# Nanobody edits against a Bacillota redoxin domain-containing protein

The target is a redoxin domain-containing protein from Bacillota.

Target sequence: MMLKVGDKLPRFELNDQNENIVSSDQFEGKKLLLSWHPLGFTSVCTDQMRDLAKNYEEITAKGYVPLGFSVDTQPAKFVWANSIGIDYDEIKLLSDFNPFGAYAKELGIFSEDIGASERVNILVDENGVVTWIKVYEKSEYPDFDEVLANL

Starting nanobody, numbered sequentially along the chain: DVQLVESGGGSVQAGGSLRLSCAASGRISDFNLLAWFRQAPGKEREFVVAIENKYERSSYADSVKGRFTISVDNAKDTVYLQMNSLKPEDTAVYYCAAVERESSDPVYQLYWGLGTQVTVSS

A model of the two together, with the target as the first chain:
Amino acid sequence: MMLKVGDKLPRFELNDQNENIVSSDQFEGKKLLLSWHPLGFTSVCTDQMRDLAKNYEEITAKGYVPLGFSVDTQPAKFVWANSIGIDYDEIKLLSDFNPFGAYAKELGIFSEDIGASERVNILVDENGVVTWIKVYEKSEYPDFDEVLANL
Amino acid sequence: DVQLVESGGGSVQAGGSLRLSCAASGRISDFNLLAWFRQAPGKEREFVVAIENKYERSSYADSVKGRFTISVDNAKDTVYLQMNSLKPEDTAVYYCAAVERESSDPVYQLYWGLGTQVTVSS
């Protein structure tokens, strides 16, 4: 069953692109922008993650922590982040690789057909409650102005 | 202290094929990830393909998927890039890259080769 507005976000504990553990507990009292993409290194996924970086100041000024998610491994995310100019001090890219897609499956956004997550942006308030979700078509480049309008 | 040396670059007509090689000074099985990047004049260096031998996973940039194939020969400590159906927009310097984790440090290291020129004429 897919995560919906009004749900409590399930806890996560995942490695980022430098193999540091990032837990949802670290963000208690903060809002979250969870930005999921299917697989790294594609142009749409790259543009999606670059939009987080481009808008980092506005996102954080509104009290949100931006996080990117996918089933890519940590070393793949490390190379990808480097290649697309993601500043590690701003944007953490979290790996849902091991167990494979487990968090995406818990959220109901894992696609067995492609072996990766759907493309989804999720807003979570300071109480851990989902306030907004948008699911995109696999090849759809998200309109980031829409995300910003909902912060 | 890893050295990566690319070879196999050259000029080819559109529709042609080339195979690039990247020889590593160390054991190629020790790397977490091996990759090819390319840089055309006046553009940023861009990702082409990566392989993680441990998981038998490869990832391709959209622009090369279906045309390029990465492979690894662990016995020869060499990674290859087979490039088919080449287009003029594939013209670039191609760089081999390798990622490894230092022993007890969680910090990844990224190593680059010197590059090899590929020119595709129309």

All structures and binding effects described here are computed predictions, and none has been measured.

## R57W

R57W, in CDR2, scores below the starting nanobody, which serves as the template until a variant improves on it. The binder's R57 lies against target F97, in a loop. Tryptophan could in principle stack on that ring, but the variant cannot be placed reliably on the target, so its contacts are unknown.

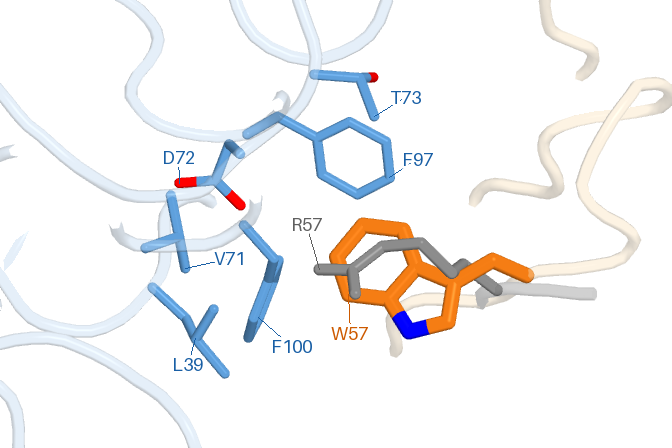
R57W near target L39, V71, D72, T73, F97 and F100, with the old side chain in gray, the new one in orange and target residues in blue. Only one of the repeated predictions is pictured each time, with dashes for its possible hydrogen bonds; the text goes by what most predictions agree on, which may be fewer bonds.

## Y55S

Predicted binding is far weaker with Y55S in CDR2. The template's tyrosine rests on target T73 and F97, while the serine variant has no dependable bound arrangement. Serine keeps a hydroxyl but is much shorter, which suggests that the ring's reach and surface matter.

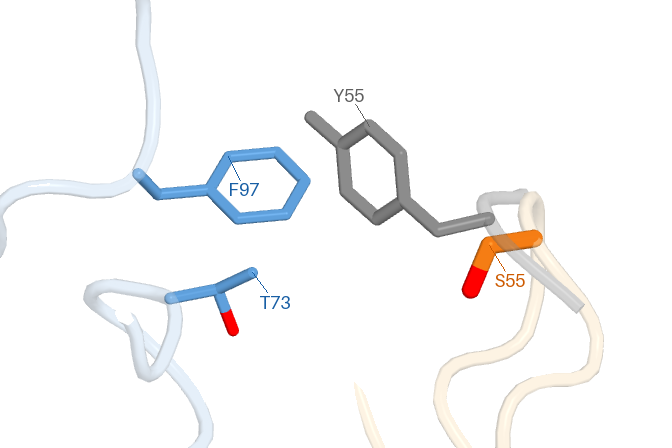
Y55S beside target T73 and F97.

## V99M

The CDR3 edit V99M is predicted to destabilize the complex greatly. V99 sits against F78 and V79 on a target helix, and the model finds no convincing placement with methionine there. Both side chains are hydrophobic, so the longer one may simply fit the space poorly.

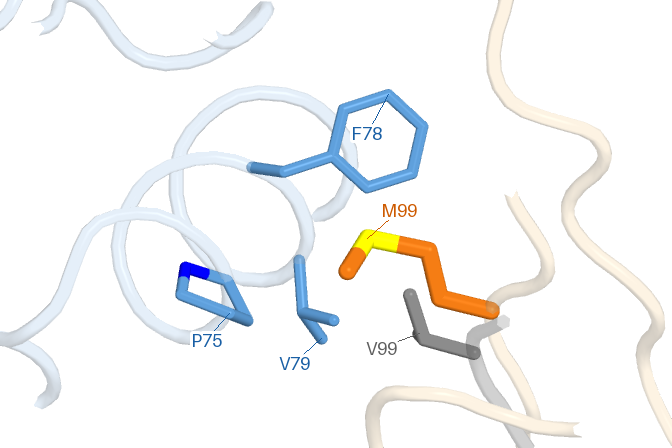
V99M with target P75, F78 and V79.

## L33E

With L33E in CDR1, the modelled interaction gets much weaker. Leucine covers target P75, A76 and V79, a nonpolar patch on the same helix. The variant's binding mode is uncertain, but burying a carboxylate there without a polar partner would probably be costly.

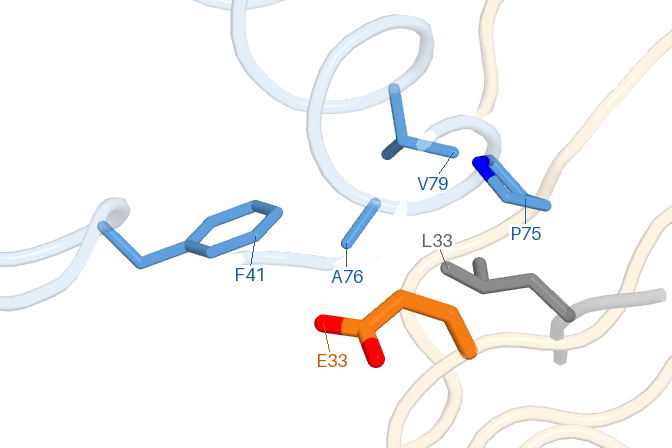
L33E with target F41, P75, A76 and V79.

## Y55L

Y55L scores far below the template. Tyrosine's contacts with target T73 and F97 give way to a complex that cannot be modelled with confidence. Since neither polar serine nor hydrophobic leucine substitutes, this position appears to favor a broad aromatic side chain.

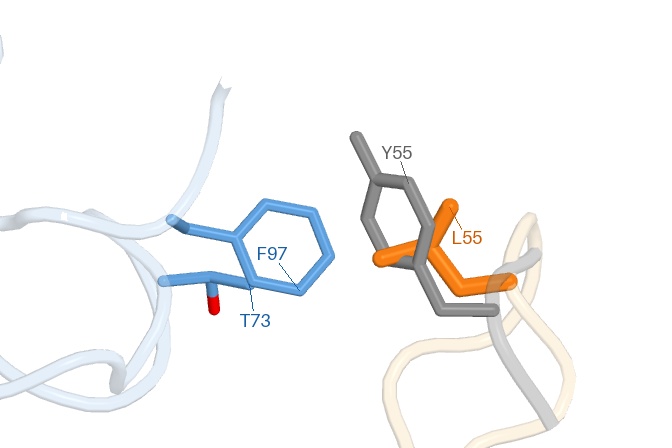
Y55L beside target T73 and F97.

## V99P

V99P makes predicted binding much weaker. No reliable structure shows whether proline preserves valine's contacts with target F78 and V79. Proline removes a backbone NH and restricts the chain, so it may distort the base of CDR3. Together with V99M, this points to a need for valine's particular shape.

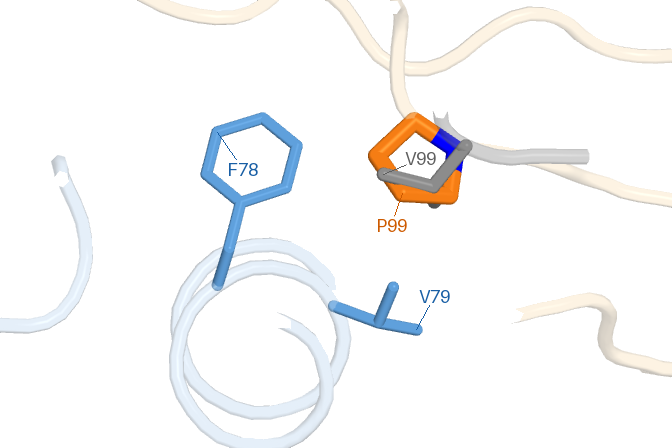
V99P next to target F78 and V79.

## R101N

The modelled interaction weakens sharply with R101N in CDR3. In the template, arginine lies along target E19 and forms a salt bridge with it, whereas the variant has no well-defined position on the target. The shorter, neutral asparagine may be unable to engage this polar region.

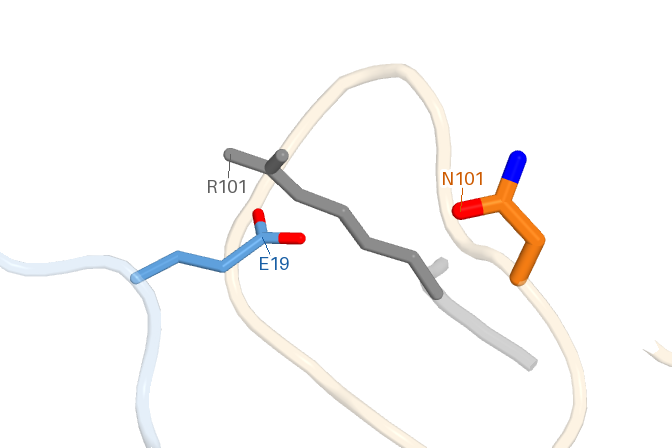
R101N beside target E19.

## V107R

Predicted binding is far stronger with V107R in CDR3, and this variant becomes the template. Valine has no lasting contact with the target. Arginine reaches target N18 and Y88 and forms a salt bridge with D89, so its length and charge probably recruit a surface that valine leaves unused.

Other contacts shift too. Binder R101 trades its salt bridge with target E19 for hydrogen bonds to N20 and the N18 backbone, and the backbone of binder P106 gains a hydrogen bond to target N20. Framework D62 loses its contact with target T42 and a hydrogen bond to S43. The gain may partly reflect this wider rearrangement.

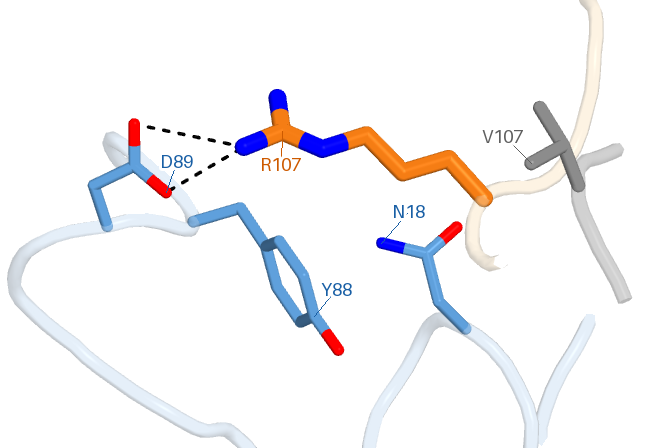
V107R with target N18, Y88 and D89.

## P106E, R107G and Y108D

Together, P106E, R107G and Y108D are predicted to destabilize the complex severely. In the template, the P106 backbone bonds to target N20, and R107 engages target N18, Y88 and D89. Binder Y108 touches target Q17, N18, E19, Q74, P75 and F78, with hydrogen bonds to N18 and E19.

The variant yields no trustworthy bound structure. It removes two large side chains and adds two acids near target E19 and D89, so both lost packing and repulsion are plausible, although no single edit can be blamed.

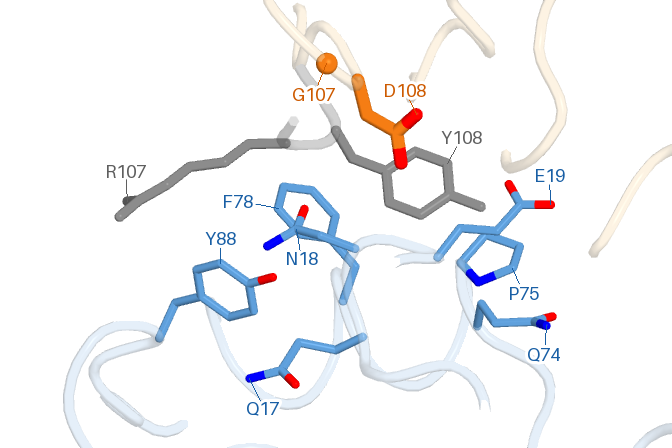
Y108D and R107G, with the variant laid onto the template's pose, near target Q17, N18, E19, Q74, P75, F78 and Y88.

## E52D

E52D, in CDR2, scores above the template and is carried forward alongside V107R. Like glutamate, aspartate touches target T73 and hydrogen-bonds to it, while binder Y55 loses its own contact with T73. The shorter acid may hold the same bond with less flexibility to give up, but the contacts alone do not explain the gain.

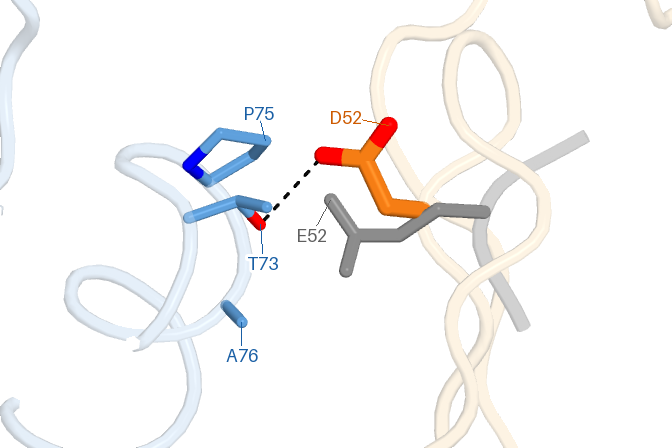
E52D with target T73, P75 and A76.

## R101Y

With R101Y, predicted binding is weaker, and the edit is not kept. Arginine donates hydrogen bonds to target N20 and the N18 backbone, whereas tyrosine only leans against E19. That packing apparently does not make up for the lost polar contacts.

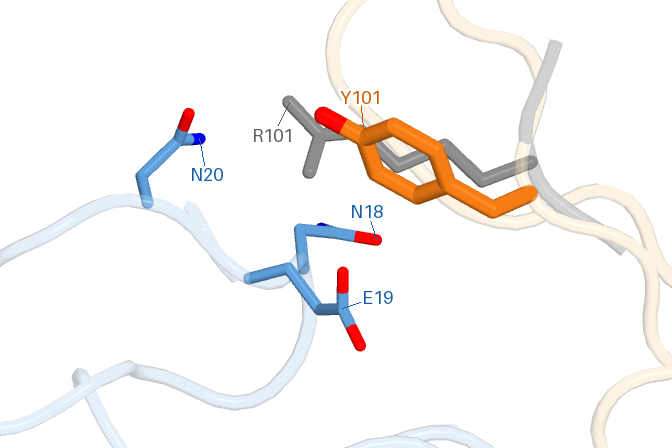
R101Y beside target N18, E19 and N20.

## K54E

The CDR2 edit K54E leaves the modelled interaction about the same, and the template retains lysine. Neither residue makes a persistent contact with the target, which probably explains why even a charge reversal is tolerated.

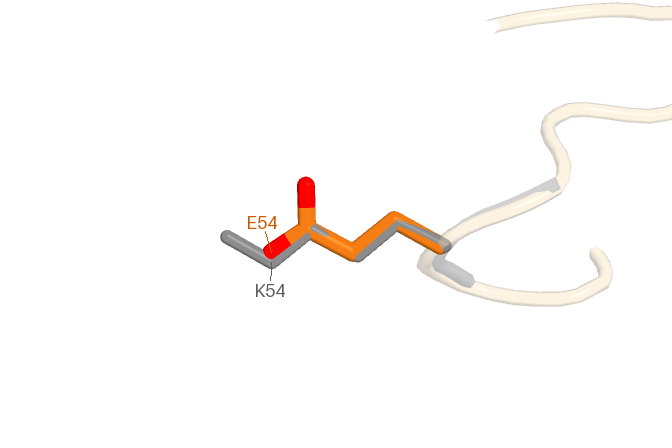
K54E, with no target residue close enough to be drawn.

## Y108A

Y108A scores far below the template. Tyrosine spans two parts of the target, the Q17 to E19 stretch and the helix residues Q74, P75 and F78. With alanine, the binder's placement becomes unreliable. Alanine could still offer the backbone hydrogen bond to target N18, so the missing side chain is the likely cause.

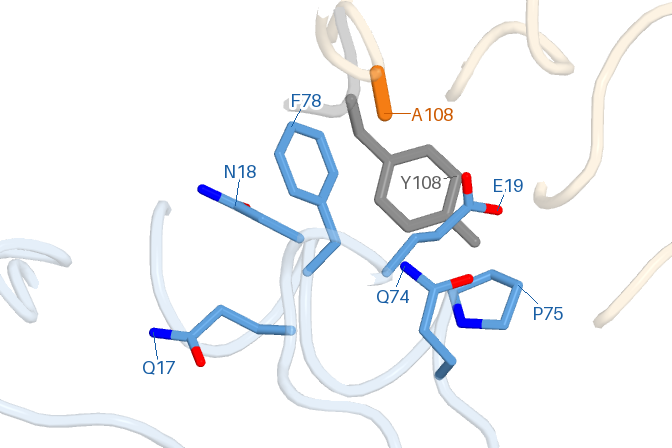
Y108A among target Q17, N18, E19, Q74, P75 and F78.

## F31I, R57V and Y108F

The combination of F31I, R57V and Y108F is predicted to stabilize the complex, and all three edits enter the template. Position 31, in CDR1, has no steady target contact before or after. R57 touches target F97 and F100 at this stage, and valine keeps only F97.

F108 retains the packing with target Q17, N18, E19, P75 and F78 and its backbone hydrogen bond to N18, but loses the Q74 contact and the hydrogen bond to E19. No new contact accounts for the improvement, and this variant does not separate the effects of its edits.

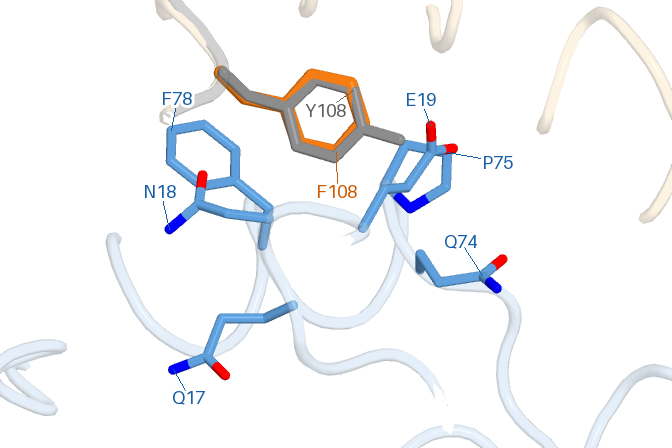
Y108F among target Q17, N18, E19, Q74, P75 and F78.

## F108Y

The reversal F108Y scores about level with the template, so phenylalanine stays. Tyrosine restores the contact with target Q74 and the hydrogen bond to E19 without evident benefit, which suggests that the ring matters more than the hydroxyl. The preceding gain therefore probably comes from F31I, R57V or both.

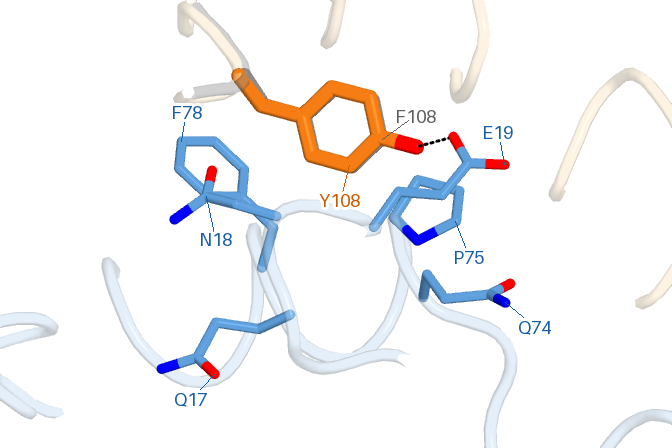
F108Y with target Q17, N18, E19, Q74, P75 and F78.

## P106K

Predicted binding is essentially unchanged by P106K, and the edit is not adopted. Proline and lysine both hydrogen-bond to target N20 through the binder backbone. A main-chain contact of this kind can survive a change of side chain, which would explain the tolerance.

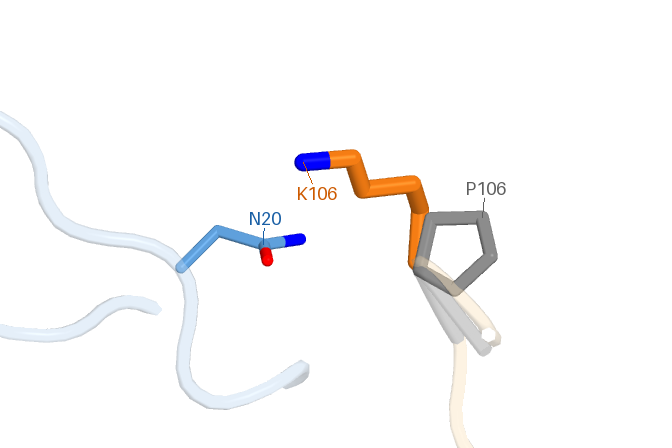
P106K next to target N20.

## R101Y on the F108 template

On the current template, R101Y makes the modelled interaction weaker. Here arginine forms a hydrogen bond to the target N18 backbone and a salt bridge with E19, while tyrosine only grazes those residues. Binder F108 gains a contact with target Q74, but the P106 backbone loses its bond to target N20. Both R101Y variants suggest that this region suits a long, charged hydrogen-bond donor better than a ring.

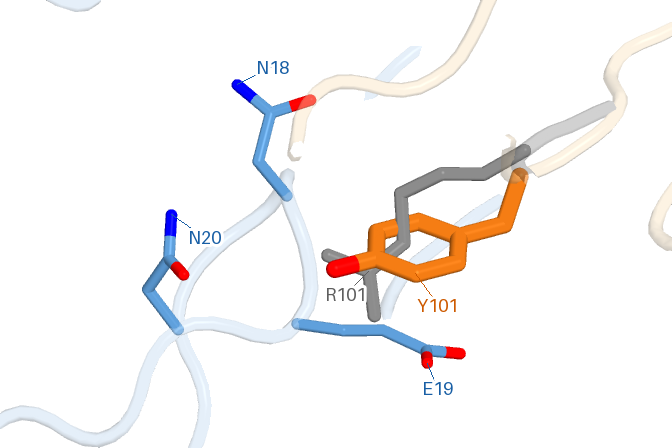
R101Y with target N18, E19 and N20.

## R101K, F108L and L110S

The variant carrying R101K, F108L and L110S scores far below the template. Before these edits, R101 bonds to target N18 and E19, F108 bridges that stretch and the helix, and L110 rests on target F78 and N82. Afterwards, the model settles on no credible arrangement.

Lysine keeps the charge but has fewer hydrogen-bonding options, leucine lacks the flat ring, and serine removes hydrophobic surface. Any of these could contribute, and their shares cannot be separated.

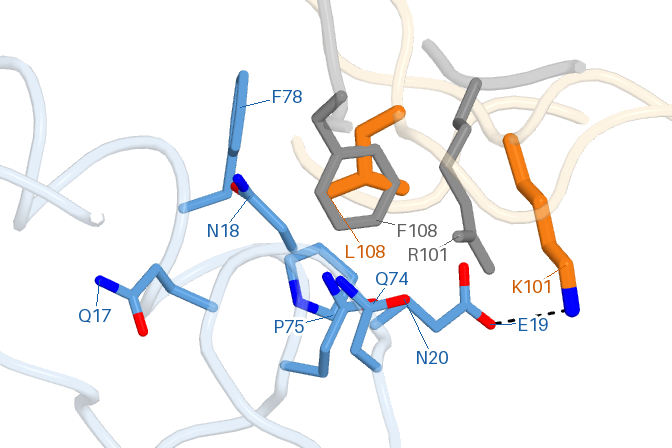
F108L and R101K near target Q17, N18, E19, N20, Q74, P75 and F78.

## Final design and target preferences

The best design carries F31I, E52D, R57V, V107R and Y108F. Its predicted binding is far stronger than that of the starting nanobody, and its interface is modelled with confidence.

Final sequence: DVQLVESGGGSVQAGGSLRLSCAASGRISDINLLAWFRQAPGKEREFVVAIDNKYEVSSYADSVKGRFTISVDNAKDTVYLQMNSLKPEDTAVYYCAAVERESSDPRFQLYWGLGTQVTVSS

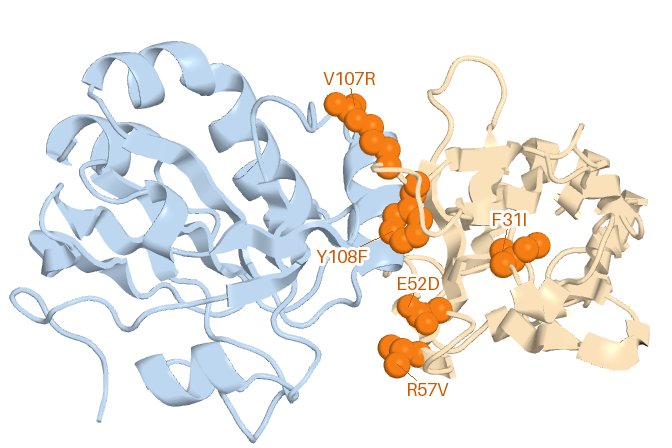
The whole final complex, with the target in pale blue, the binder in pale orange and side chains that differ from the start as orange spheres.

The predictions favor a closely fitted hydrophobic surface over target P75, A76, F78 and V79. Binder L33 and V99 supply it, with N32, F37 and L110 also touching the helix. Position 108 favors an aromatic ring, either phenylalanine or tyrosine, linking that helix to target Q17, N18 and E19.

Beside this core, the predictions favor arginine at binder positions 101 and 107, the first facing target N18 and E19 and the second reaching N18, Y88 and D89. V107R gives the largest predicted gain. In CDR2, aspartate is preferred to glutamate at 52 against target T73, and tyrosine is preferred at 55 against target F97. Valine is accommodated at 57, although its separate effect is unknown. Framework F47 and S59 cover target F41 but are untested.

The models disfavor an acid at binder position 33, methionine or proline at 99, tryptophan at 57, asparagine or tyrosine at 101, and loss of the ring at 55 or 108. Acidic CDR3 residues near target E19 and D89 also look unfavorable, though that evidence comes from combined edits. Binder positions 54, which has no steady contact, and 106, which bonds through its backbone, appear to leave room for variation.